# A minibinder for an AraC/XylS-type helix-turn-helix protein

The starting design is a helical minibinder of 94 residues that lays its third helix across an HTH araC/xylS-type domain-containing protein from Acidobacteriota, with its first and fourth helices at either side. All structures and binding outcomes here are computed, and none has been tested by experiment.

Target sequence: MNKADSRDTADRLSAIVANSLDTQAKTQDLARQAYQSRTQFHRLFRIVVEETPGAMRRRLLLERAAYQLAHTGMSVTDVALDANYGSLEAFTRGFRKAFRISPSLYRRMRDPHFH

Starting binder: SFLEEAKKIVKEYKEEMEKVPENDHKKIAEIAKKYTNKLKDLYDKIVEEAEKNGGKLSEEEKILLIIILIVIAAIIHYLIYKPGPKATEIFVNN

The two are predicted to dock like this:
């Protein structure tokens, strides 16, 4: 499969995920009801998932950031902003904690010219 | 209980996925499909049980349904961003 076909497939799955999140209005209504029991939501979430909702969100955003560094031309600064970090410094610390190397080094190691 | 069933499914997913190399796209897609289907089945089971009881979900059941949807979305997110388009294509075409 070539790169263009792979991107088309990823776009299709992104639409499936977005459609799953289109139940967000009903999920948000349920979450608003559960929001009054925020402590119980976090408790049950930790029992089932074994991490906090915030930790999961941070991990997912860093996984997307790693993809963006490896497969797109986004600047490291733009990747950091897209991952909801307030500074490149904070992003670099969080990324290094998760991936054991800096975002810039990660990009360089995944550059096709190193194949 | 539904809570213990959900916990078991998530634990098994993590254990199976942890053993698979990131470049084994076929195995990653298989595991993702298996566990999203198990989570969908549990979701339907909770709803079906509530329908038998007059259609009312307890507060715990409402929260658990939300958590199940979040986990499904997290599994799909991993397919999109970690192993890349090949695993995603296999998942979609299953």
């Amino acid at each position: 499969m070539n790169k263009a076909d792979s991107r088309d497939t990823a776009d299709r799955l992104s639409a499936i995920v977005a459609n799953s999140l289109d139940t967000q209005a009903k999920t948000q209504d349920l979450a608003r009801q559960a929001y009054q029991s925020r402590t119980q939501f976090h408790r049950l979430f930790r029992i089932v998932v074994e991490e906090t909702p915030g930790a999961m969100r941070r991990r997912l955003l860093l996984e997307r950031a790693a993809y963006q560094l490896a497969h797109t031309g986004m600047s490291v600064t733009d990747v950091a902003l897209d991952a909801n970090y307030g500074s490149l410094e904070a992003f670099t610390r969080g990324f290094r904690k998760a991936f054991r190397i800096s975002p810039s080094l990660y990009r360089r190691m995944r550059d096709p010219h190193f194949h | 209980s539904f809570l213990e069933e959900a916990k078991k499914i998530v634990k098994e997913y993590k254990e199976e996925m942890e053993k698979v190399p990131e470049n084994d796209h076929k195995k990653i897609a298989e595991i993702a499909k298996k566990y999203t289907n198990k989570l969908k089945d549990l979701y339907d089971k909770i709803v079906e049980e509530a329908e038998k009881n007059g259609g009312k979900l307890s507060e715990e059941e409402k929260i658990l349904l939300i958590i199940i949807l979040i986990v499904i979305a997290a599994i799909i997110h991993y397919l999109i961003y970690k192993p890349g388009p090949k695993a995603t294509e296999i998942f979609v075409n299953n």

On binder helix 3, Ile63, Ile67 and Ile70 cover a hydrophobic patch formed by target Phe41, Leu44, Phe45 and Val48. Further along, Ala74, His77, Ile80 and Tyr81 reach target Met56, Leu60, Val17 and Arg64, respectively. Helix 1 rests on target Ile47 and Val48, and helix 4 on target Thr9 and Leu13. Each round mutates the current lead, initially the starting binder, and is compared with it.

Round 1. Lys7Glu/Ile80Ala replaces a lysine lying against target Ile47 and an isoleucine resting on target Leu13 and Val17. The pair is predicted to destabilize the complex and is dropped. The binder shifts, Glu7 sits near the like-charged target Glu50, and Ala80 only grazes target Tyr67. Charge repulsion and lost hydrophobic contact could both contribute.

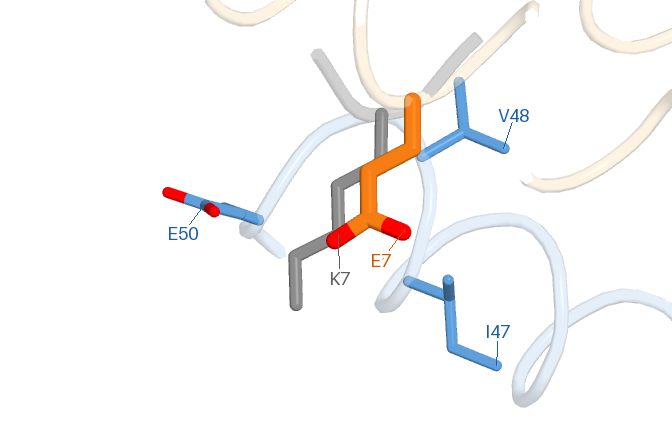
Lys7Glu beside target Ile47, Val48 and Glu50, with the old side chain gray, the new one orange and target residues blue. The close-ups each come from a single predicted structure, whose polar contacts are dashed; the description keeps to bonds found in a majority of the models.

Round 2. Ile63Met/Ala73Val/Tyr81Arg alters Ile63, which touches target Gln40, Phe41 and Leu44, and Tyr81, which touches target Arg64 and Tyr67; Ala73 has no regular partner. When these mutations are introduced, the modelled complex is far weaker, so the lead stays. The binder cannot be placed reliably. An arginine near target Arg64 may be repelled, but the other changes could matter too.

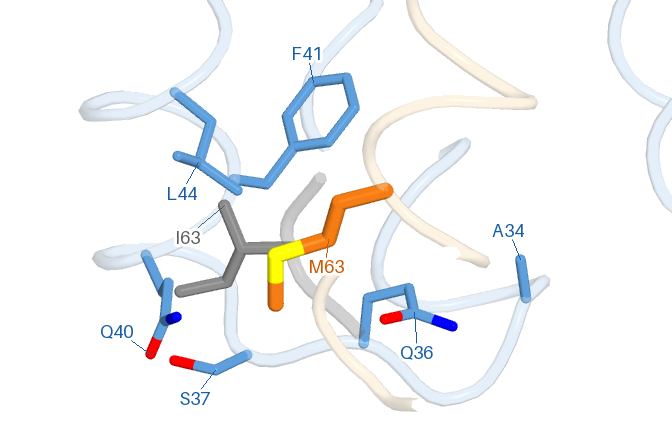
Ile63Met near target Gln40, Phe41 and Leu44.

Round 3. Leu3Val/Glu60Asp/Lys62Arg makes conservative swaps: Leu3 leans on target Leu44 and Ile47, Glu60 brushes target Gln40 and Leu44, and Lys62 makes no consistent contact. Predicted binding is essentially preserved, and the lead is kept. Val3 retains only target Leu44, while Asp60 hydrogen-bonds to target Gln40 and touches Leu44. The small loss and gain may cancel.

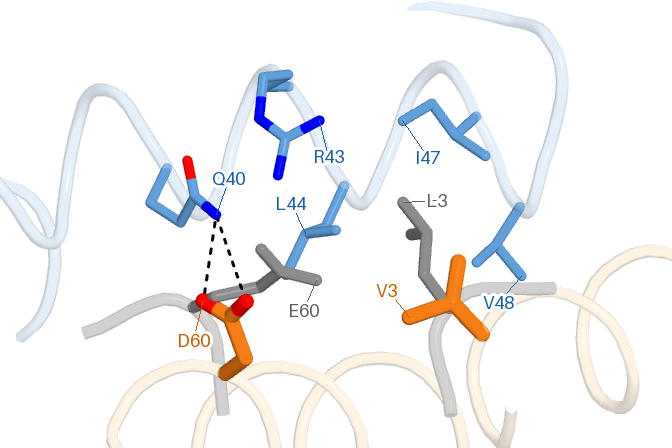
Leu3Val and Glu60Asp near target Gln40, Leu44 and Ile47.

Round 4. Lys14Met/Ile76Met/Leu79Phe changes a lysine hydrogen-bonded to the backbone of target Val49, an isoleucine skimming target Val17 and a leucine with no regular partner. The set appears detrimental to predicted binding and is discarded. The binder moves and its Glu22 gains a salt bridge with target Arg110, but the new side chains hardly reach the target. Methionine cannot replace the lysine's hydrogen bond, a plausible cost.

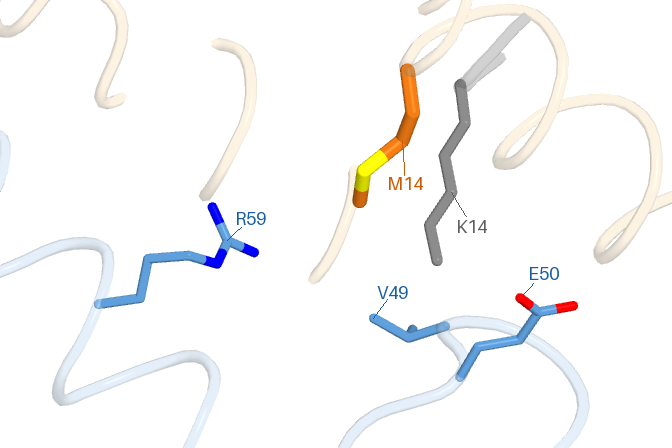
Lys14Met beside target Val49, Glu50 and Arg59.

Round 5. Leu3Ala/Glu59Gln/Leu64Pro affects Leu3, on target Leu44 and Ile47, and Leu64, in faint contact with target Val48; Glu59 has no consistent partner. The computed outcome is a greatly destabilized complex, and nothing is kept. No dependable binding arrangement emerges. Proline probably disrupts helix 3, which carries much of the interface, while alanine offers less surface for packing.

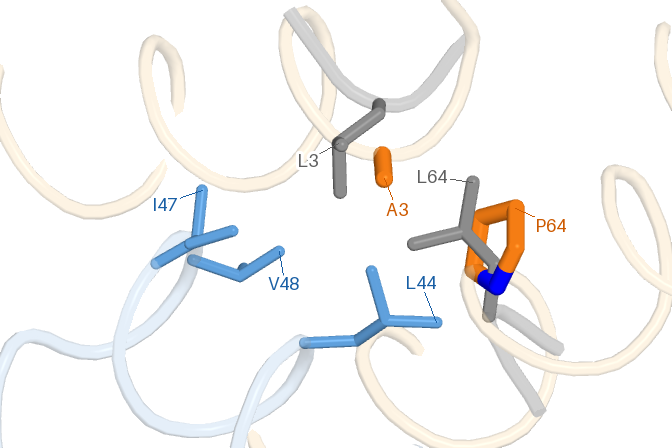
Leu3Ala and Leu64Pro near target Leu44, Ile47 and Val48, with the variant overlaid on the earlier design's position.

Round 6. Lys7Arg/Tyr78Glu replaces the lysine on target Ile47 and a tyrosine that just reaches target Glu63. With both introduced, the predicted complex is tighter, and this becomes the current lead. Arg7 keeps the Ile47 contact and forms a salt bridge with target Glu50. Glu78 pairs with target Arg59 and lies against Leu60, although the like-charged target Glu63 is close. Complementary charges likely explain the gain, but neither mutation is tested alone.

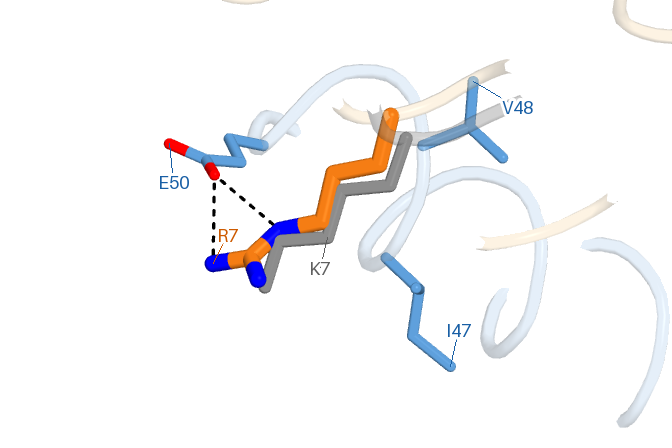
Lys7Arg beside target Ile47, Val48 and Glu50.

Round 7. Glu22Leu/Ala74Ile/Tyr81Ala changes a loop glutamate with no regular partner, an alanine against target Met56, and Tyr81, now touching target Val17, Arg64 and Tyr67. Binding is predicted to be severely impaired, so the lead stands. The binder has no trustworthy placement. Isoleucine may crowd the space at position 74, and alanine cannot cover what the tyrosine ring does.

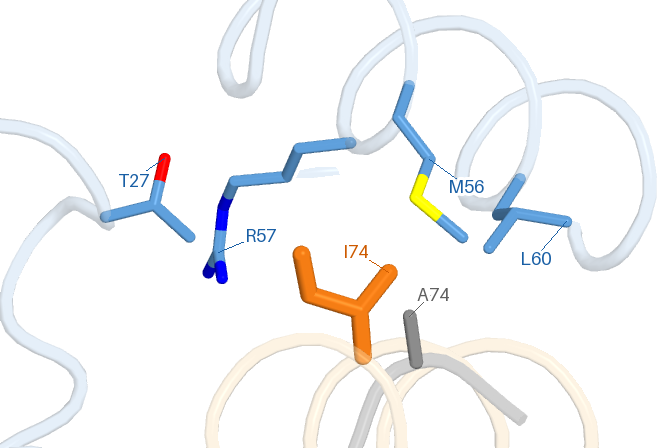
Ala74Ile near target Thr27, Met56, Arg57 and Leu60.

Round 8. Ile67Met/His77Met replaces Ile67, seated among target Phe41, Leu44, Phe45 and Val48, and His77, which touches target Val17, Leu21, Leu60 and Arg64 and hydrogen-bonds to the Leu60 backbone. The pair appears highly detrimental in the model and is dropped. Met67 keeps the same neighbours, while Met77 loses the hydrogen bond and Arg64. The contacts do not clearly explain so large a drop, though flexible methionine may fit less snugly.

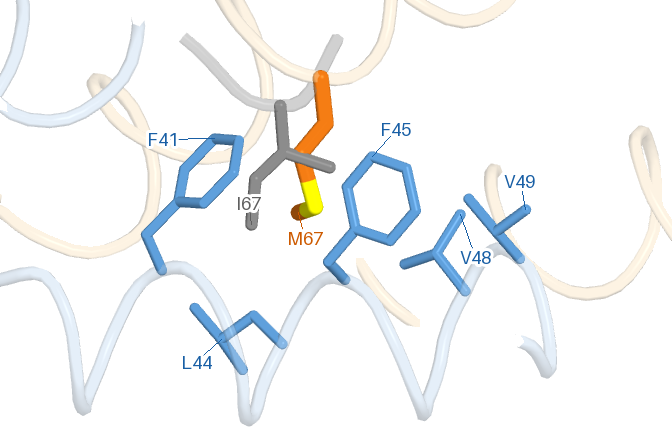
Ile67Met among target Phe41, Leu44, Phe45 and Val48.

Round 9. Ile63Phe/Tyr81Arg revisits the isoleucine on target Gln40, Phe41 and Leu44 and the tyrosine on target Val17, Arg64 and Tyr67. The expected outcome is a much less stable complex, and the lead is unchanged. Where the binder sits becomes uncertain. Tyr81Arg is shared with round 2, which makes it a suspect, but both rounds also replace Ile63.

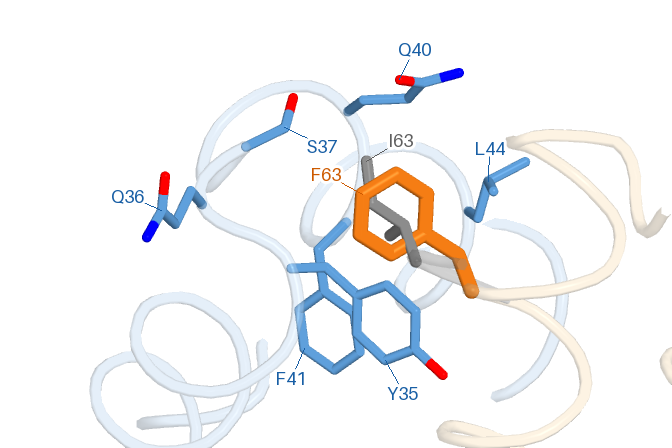
Ile63Phe near target Tyr35, Gln40, Phe41 and Leu44.

Round 10. Ala6Leu/Ile63Glu/Pro85Leu alters Ala6 on target Val48, Ile63 on target Gln40, Phe41 and Leu44, and Pro85, which grazes target Tyr67. When these are introduced, the modelled complex is weaker, and they are not kept. Leu6 still touches Val48, and Glu63 hydrogen-bonds to target Gln40. However, the binder shifts, its Arg7 loses the salt bridge and its Ile70 leaves target Phe41. A charge probably suits this hydrophobic patch poorly.

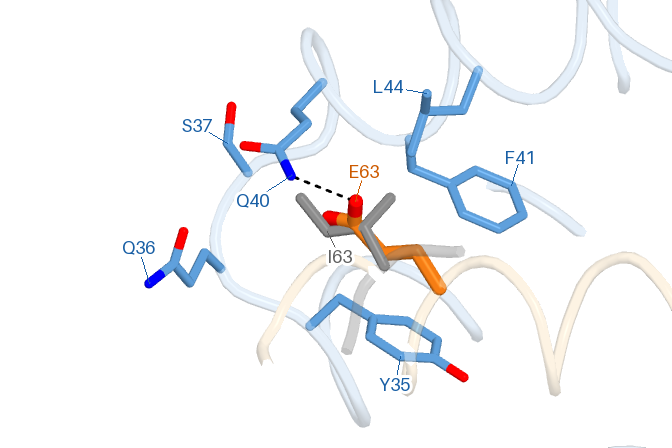
Ile63Glu near target Tyr35, Gln40, Phe41 and Leu44.

Round 11. Lys62Trp/Glu78Tyr/Asn93Trp puts aromatic rings in place of Lys62, now against target Tyr35, Glu78, paired with target Arg59, and Asn93, which lacks a partner. Predicted binding is impaired, so the lead remains. The binder shifts, and none of the rings finds a lasting contact. Losing the salt bridge is a likely cost, consistent with round 6.

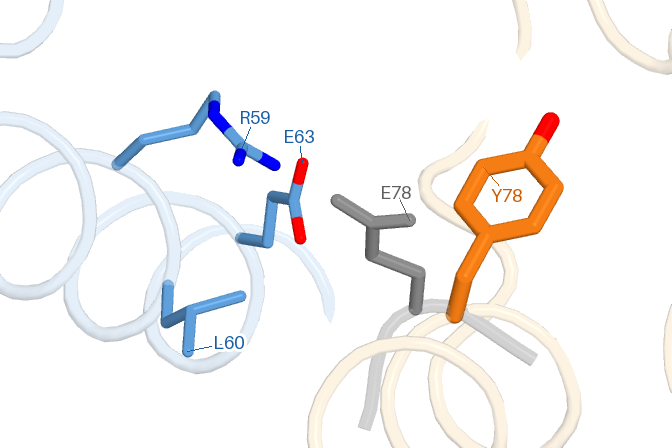
Glu78Tyr beside target Arg59, Leu60 and Glu63.

Round 12. Glu59Asp/Tyr81Gly/Asn93Ser shortens Glu59, now on target Tyr35, Tyr81, on target Val17, Arg64 and Tyr67, and the unpartnered Asn93. The set appears very damaging to computed binding and is discarded. Asp59 loses contact, Gly81 only skims target Glu63 and Ala66, and binder His77 loses its hydrogen bond as the chain moves. Glycine probably both empties the ring's site and loosens the helix.

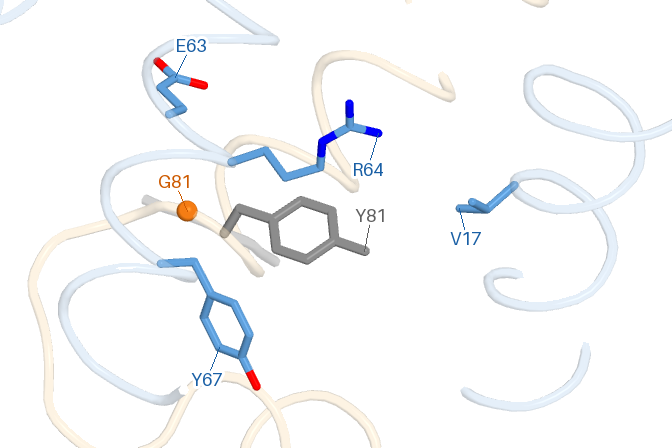
Tyr81Gly near target Val17, Glu63, Arg64 and Tyr67.

Round 13. His77Ser/Val92Leu/Asn94Gln changes the histidine that touches target Val17, Leu21 and Arg64 and bonds to the Leu60 backbone, a valine on target Leu13, and the unpartnered last residue. The mutations are predicted to stabilize the complex and give the new current lead. Ser77 only brushes target Leu21 and Leu60, and the other two have no consistent contact. The binder shifts, bringing its Lys82 against target Glu63. A smaller residue may let the helix settle better; the histidine's hydrogen bond seems dispensable.

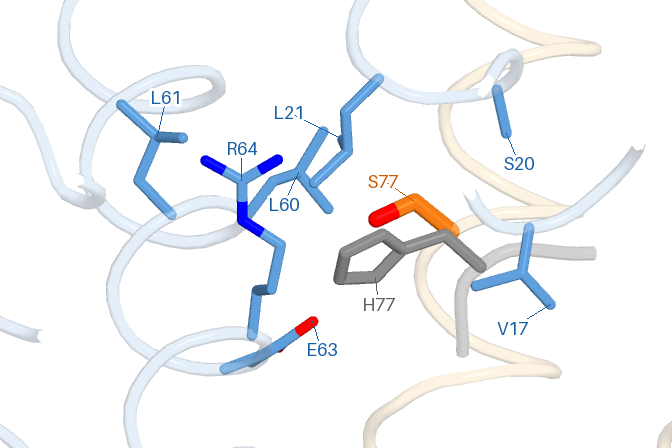
His77Ser near target Val17, Leu21, Leu60 and Arg64.

Round 14. Thr36Glu/Asp44Asn/Pro83Tyr changes two positions on helix 2 and one on helix 3, none in regular contact with the target. With them, the predicted complex is tighter, and all are carried forward. The new residues also lack target partners, but the binder moves and its Ile80 regains target Leu13. The contacts explain little, so the effect may act through the binder's own shape.

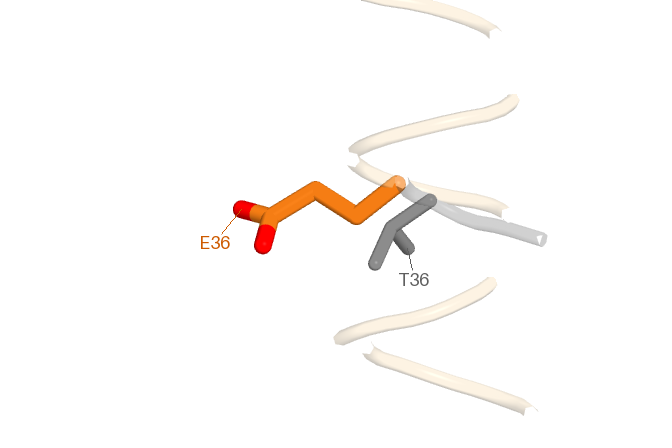
Thr36Glu, with no target residue near enough to be drawn.

Round 15. Arg7Phe/Tyr81Glu replaces the arginine that touches target Ile47 and pairs with Glu50, and the tyrosine on target Val17, Arg64 and Tyr67. Modelled binding is severely impaired, and the lead stays. No convincing placement is found. Phenylalanine cannot form the salt bridge, and glutamate seems a poor substitute for the ring even with target Arg64 nearby.

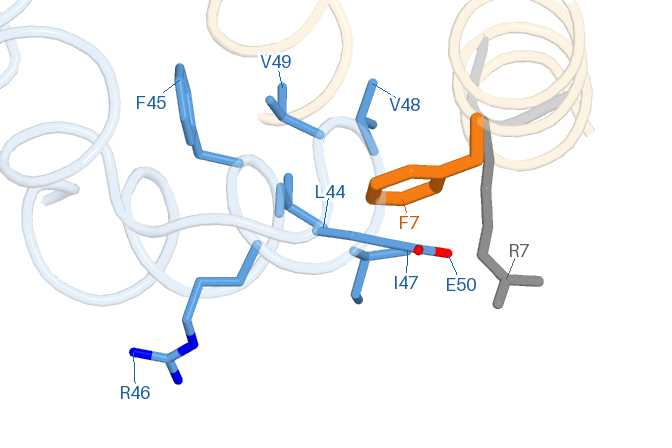
Arg7Phe near target Ile47, Val48 and Glu50, with the variant overlaid on the earlier design's position.

Round 16. Arg7Ile/Glu59Lys/Tyr81Lys changes the same arginine and tyrosine, plus Glu59, now hydrogen-bonded to target Ser37. The set appears strongly detrimental to predicted binding and is dropped. Ile7 touches target Ile47 and Val48 without a salt bridge, and Lys59 keeps the Ser37 bond. Lys81 retains only target Arg64, a like charge. Repulsion and lost packing probably add to the cost of the missing bridge.

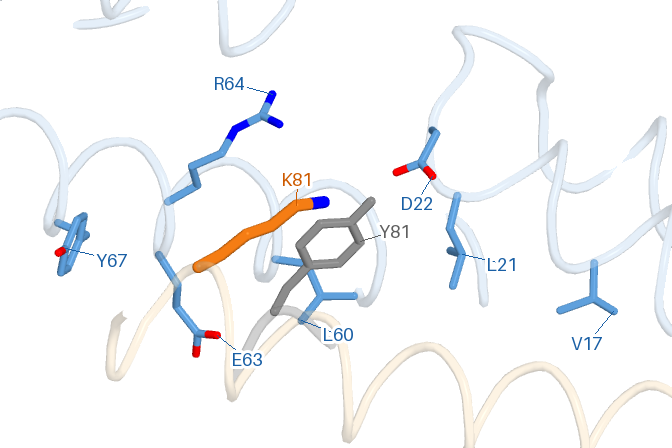
Tyr81Lys near target Val17, Glu63, Arg64 and Tyr67.

Round 17. Ile76Leu/Tyr81His/Glu89Asp alters Ile76, which grazes target Ile16, Tyr81, on target Val17, Arg64 and Tyr67, and Glu89, hydrogen-bonded to target Thr9. The computed outcome is a complex of about equal stability, and the lead is kept. Leu76 and Asp89 make no lasting contact, but His81 lies against target Glu63, Arg64 and Tyr67. The binder shifts, and its Tyr43 bonds to the backbone of target Ala10. Histidine's flat ring may stand in for tyrosine's.

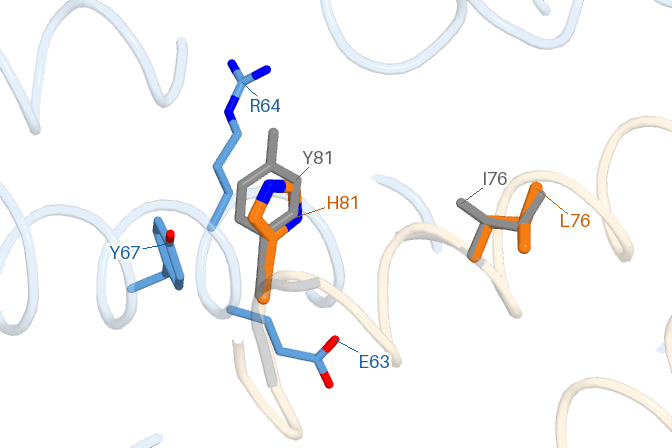
Tyr81His and Ile76Leu with target Glu63, Arg64 and Tyr67, the old binder overlaid on the new position.

Round 18. Ile70Trp/Glu78His/Ile80Val changes Ile70, on target Thr27, Phe41 and Phe45, Glu78, paired with target Arg59, and Ile80, on target Leu13 and Val17. When these are introduced, the predicted complex is weaker, so they are discarded. Trp70 spreads to target Gln24, Gln28, Pro53 and Met56 but leaves Phe41. His78 trades the salt bridge for a hydrogen bond to target Glu63, and Val80 loses target Leu13. The broader tryptophan contact apparently does not offset these losses.

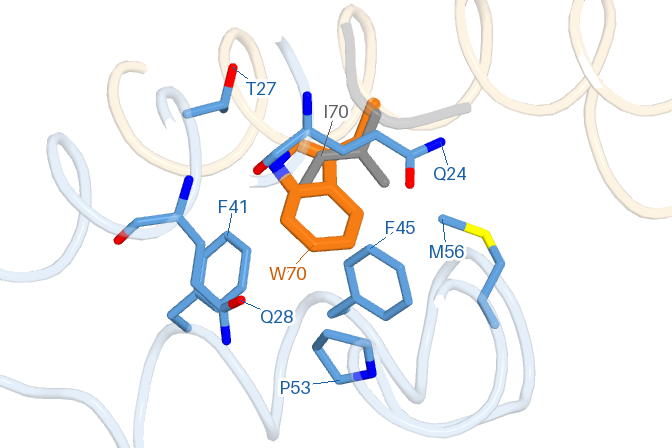
Ile70Trp among target Gln24, Thr27, Phe41, Phe45 and Met56.

Round 19. Leu3Met/Ile67Phe/Pro85Val replaces Leu3 on target Leu44 and Ile47, Ile67 within the target's hydrophobic patch, and Pro85, which skims target Tyr67. Binding is predicted to be greatly impaired, and the lead stands. The binder's position cannot be modelled reliably. Together with round 8, this suggests that position 67 is sensitive to shape, though neither round isolates it.

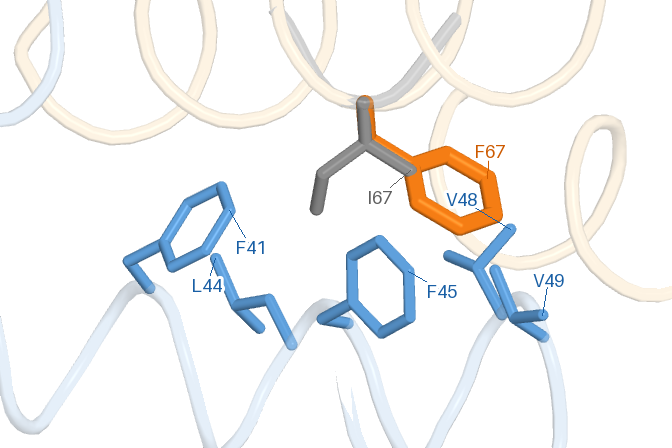
Leu3Met/Ile67Phe/Pro85Val shown at Ile67Phe, near target Phe41, Leu44, Phe45 and Val48, with the variant overlaid on the earlier design's position.

The best design is the lead from round 14, carrying Lys7Arg/Thr36Glu/Asp44Asn/His77Ser/Tyr78Glu/Pro83Tyr/Val92Leu/Asn94Gln. It is predicted to bind far better than the start, with a confidently modelled interface.

Final binder: SFLEEARKIVKEYKEEMEKVPENDHKKIAEIAKKYENKLKDLYNKIVEEAEKNGGKLSEEEKILLIIILIVIAAIISELIYKYGPKATEIFLNQ

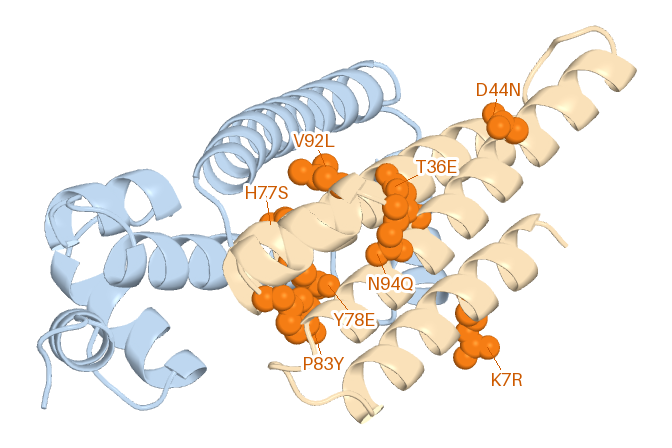
The final complex, with the target pale blue, the binder pale orange and side chains that differ from the start as orange spheres.

Because the mutations come in groups, the lessons for single positions are inferences. The predictions favor branched hydrophobic residues on the target patch around Phe41, Leu44, Phe45 and Val48, supplied by binder Ile63, Ile67 and Ile70 and flanked by Leu3. They also favor binder Ile80 against target Leu13 and Val17, and a flat ring, tyrosine or possibly histidine, at binder position 81 against target Arg64 and Tyr67. Small residues seem to suit binder positions 74 and 77, near target Leu60.

Around this core, the predictions favor binder Arg7 opposite target Glu50, Glu78 opposite target Arg59, and Lys14 bonded to the backbone of target Val49. They disfavor like charges beside target Glu50 or Arg64, charged or very small residues at binder position 81, methionine, aromatic or charged replacements for the core isoleucines, and proline in the middle of helix 3.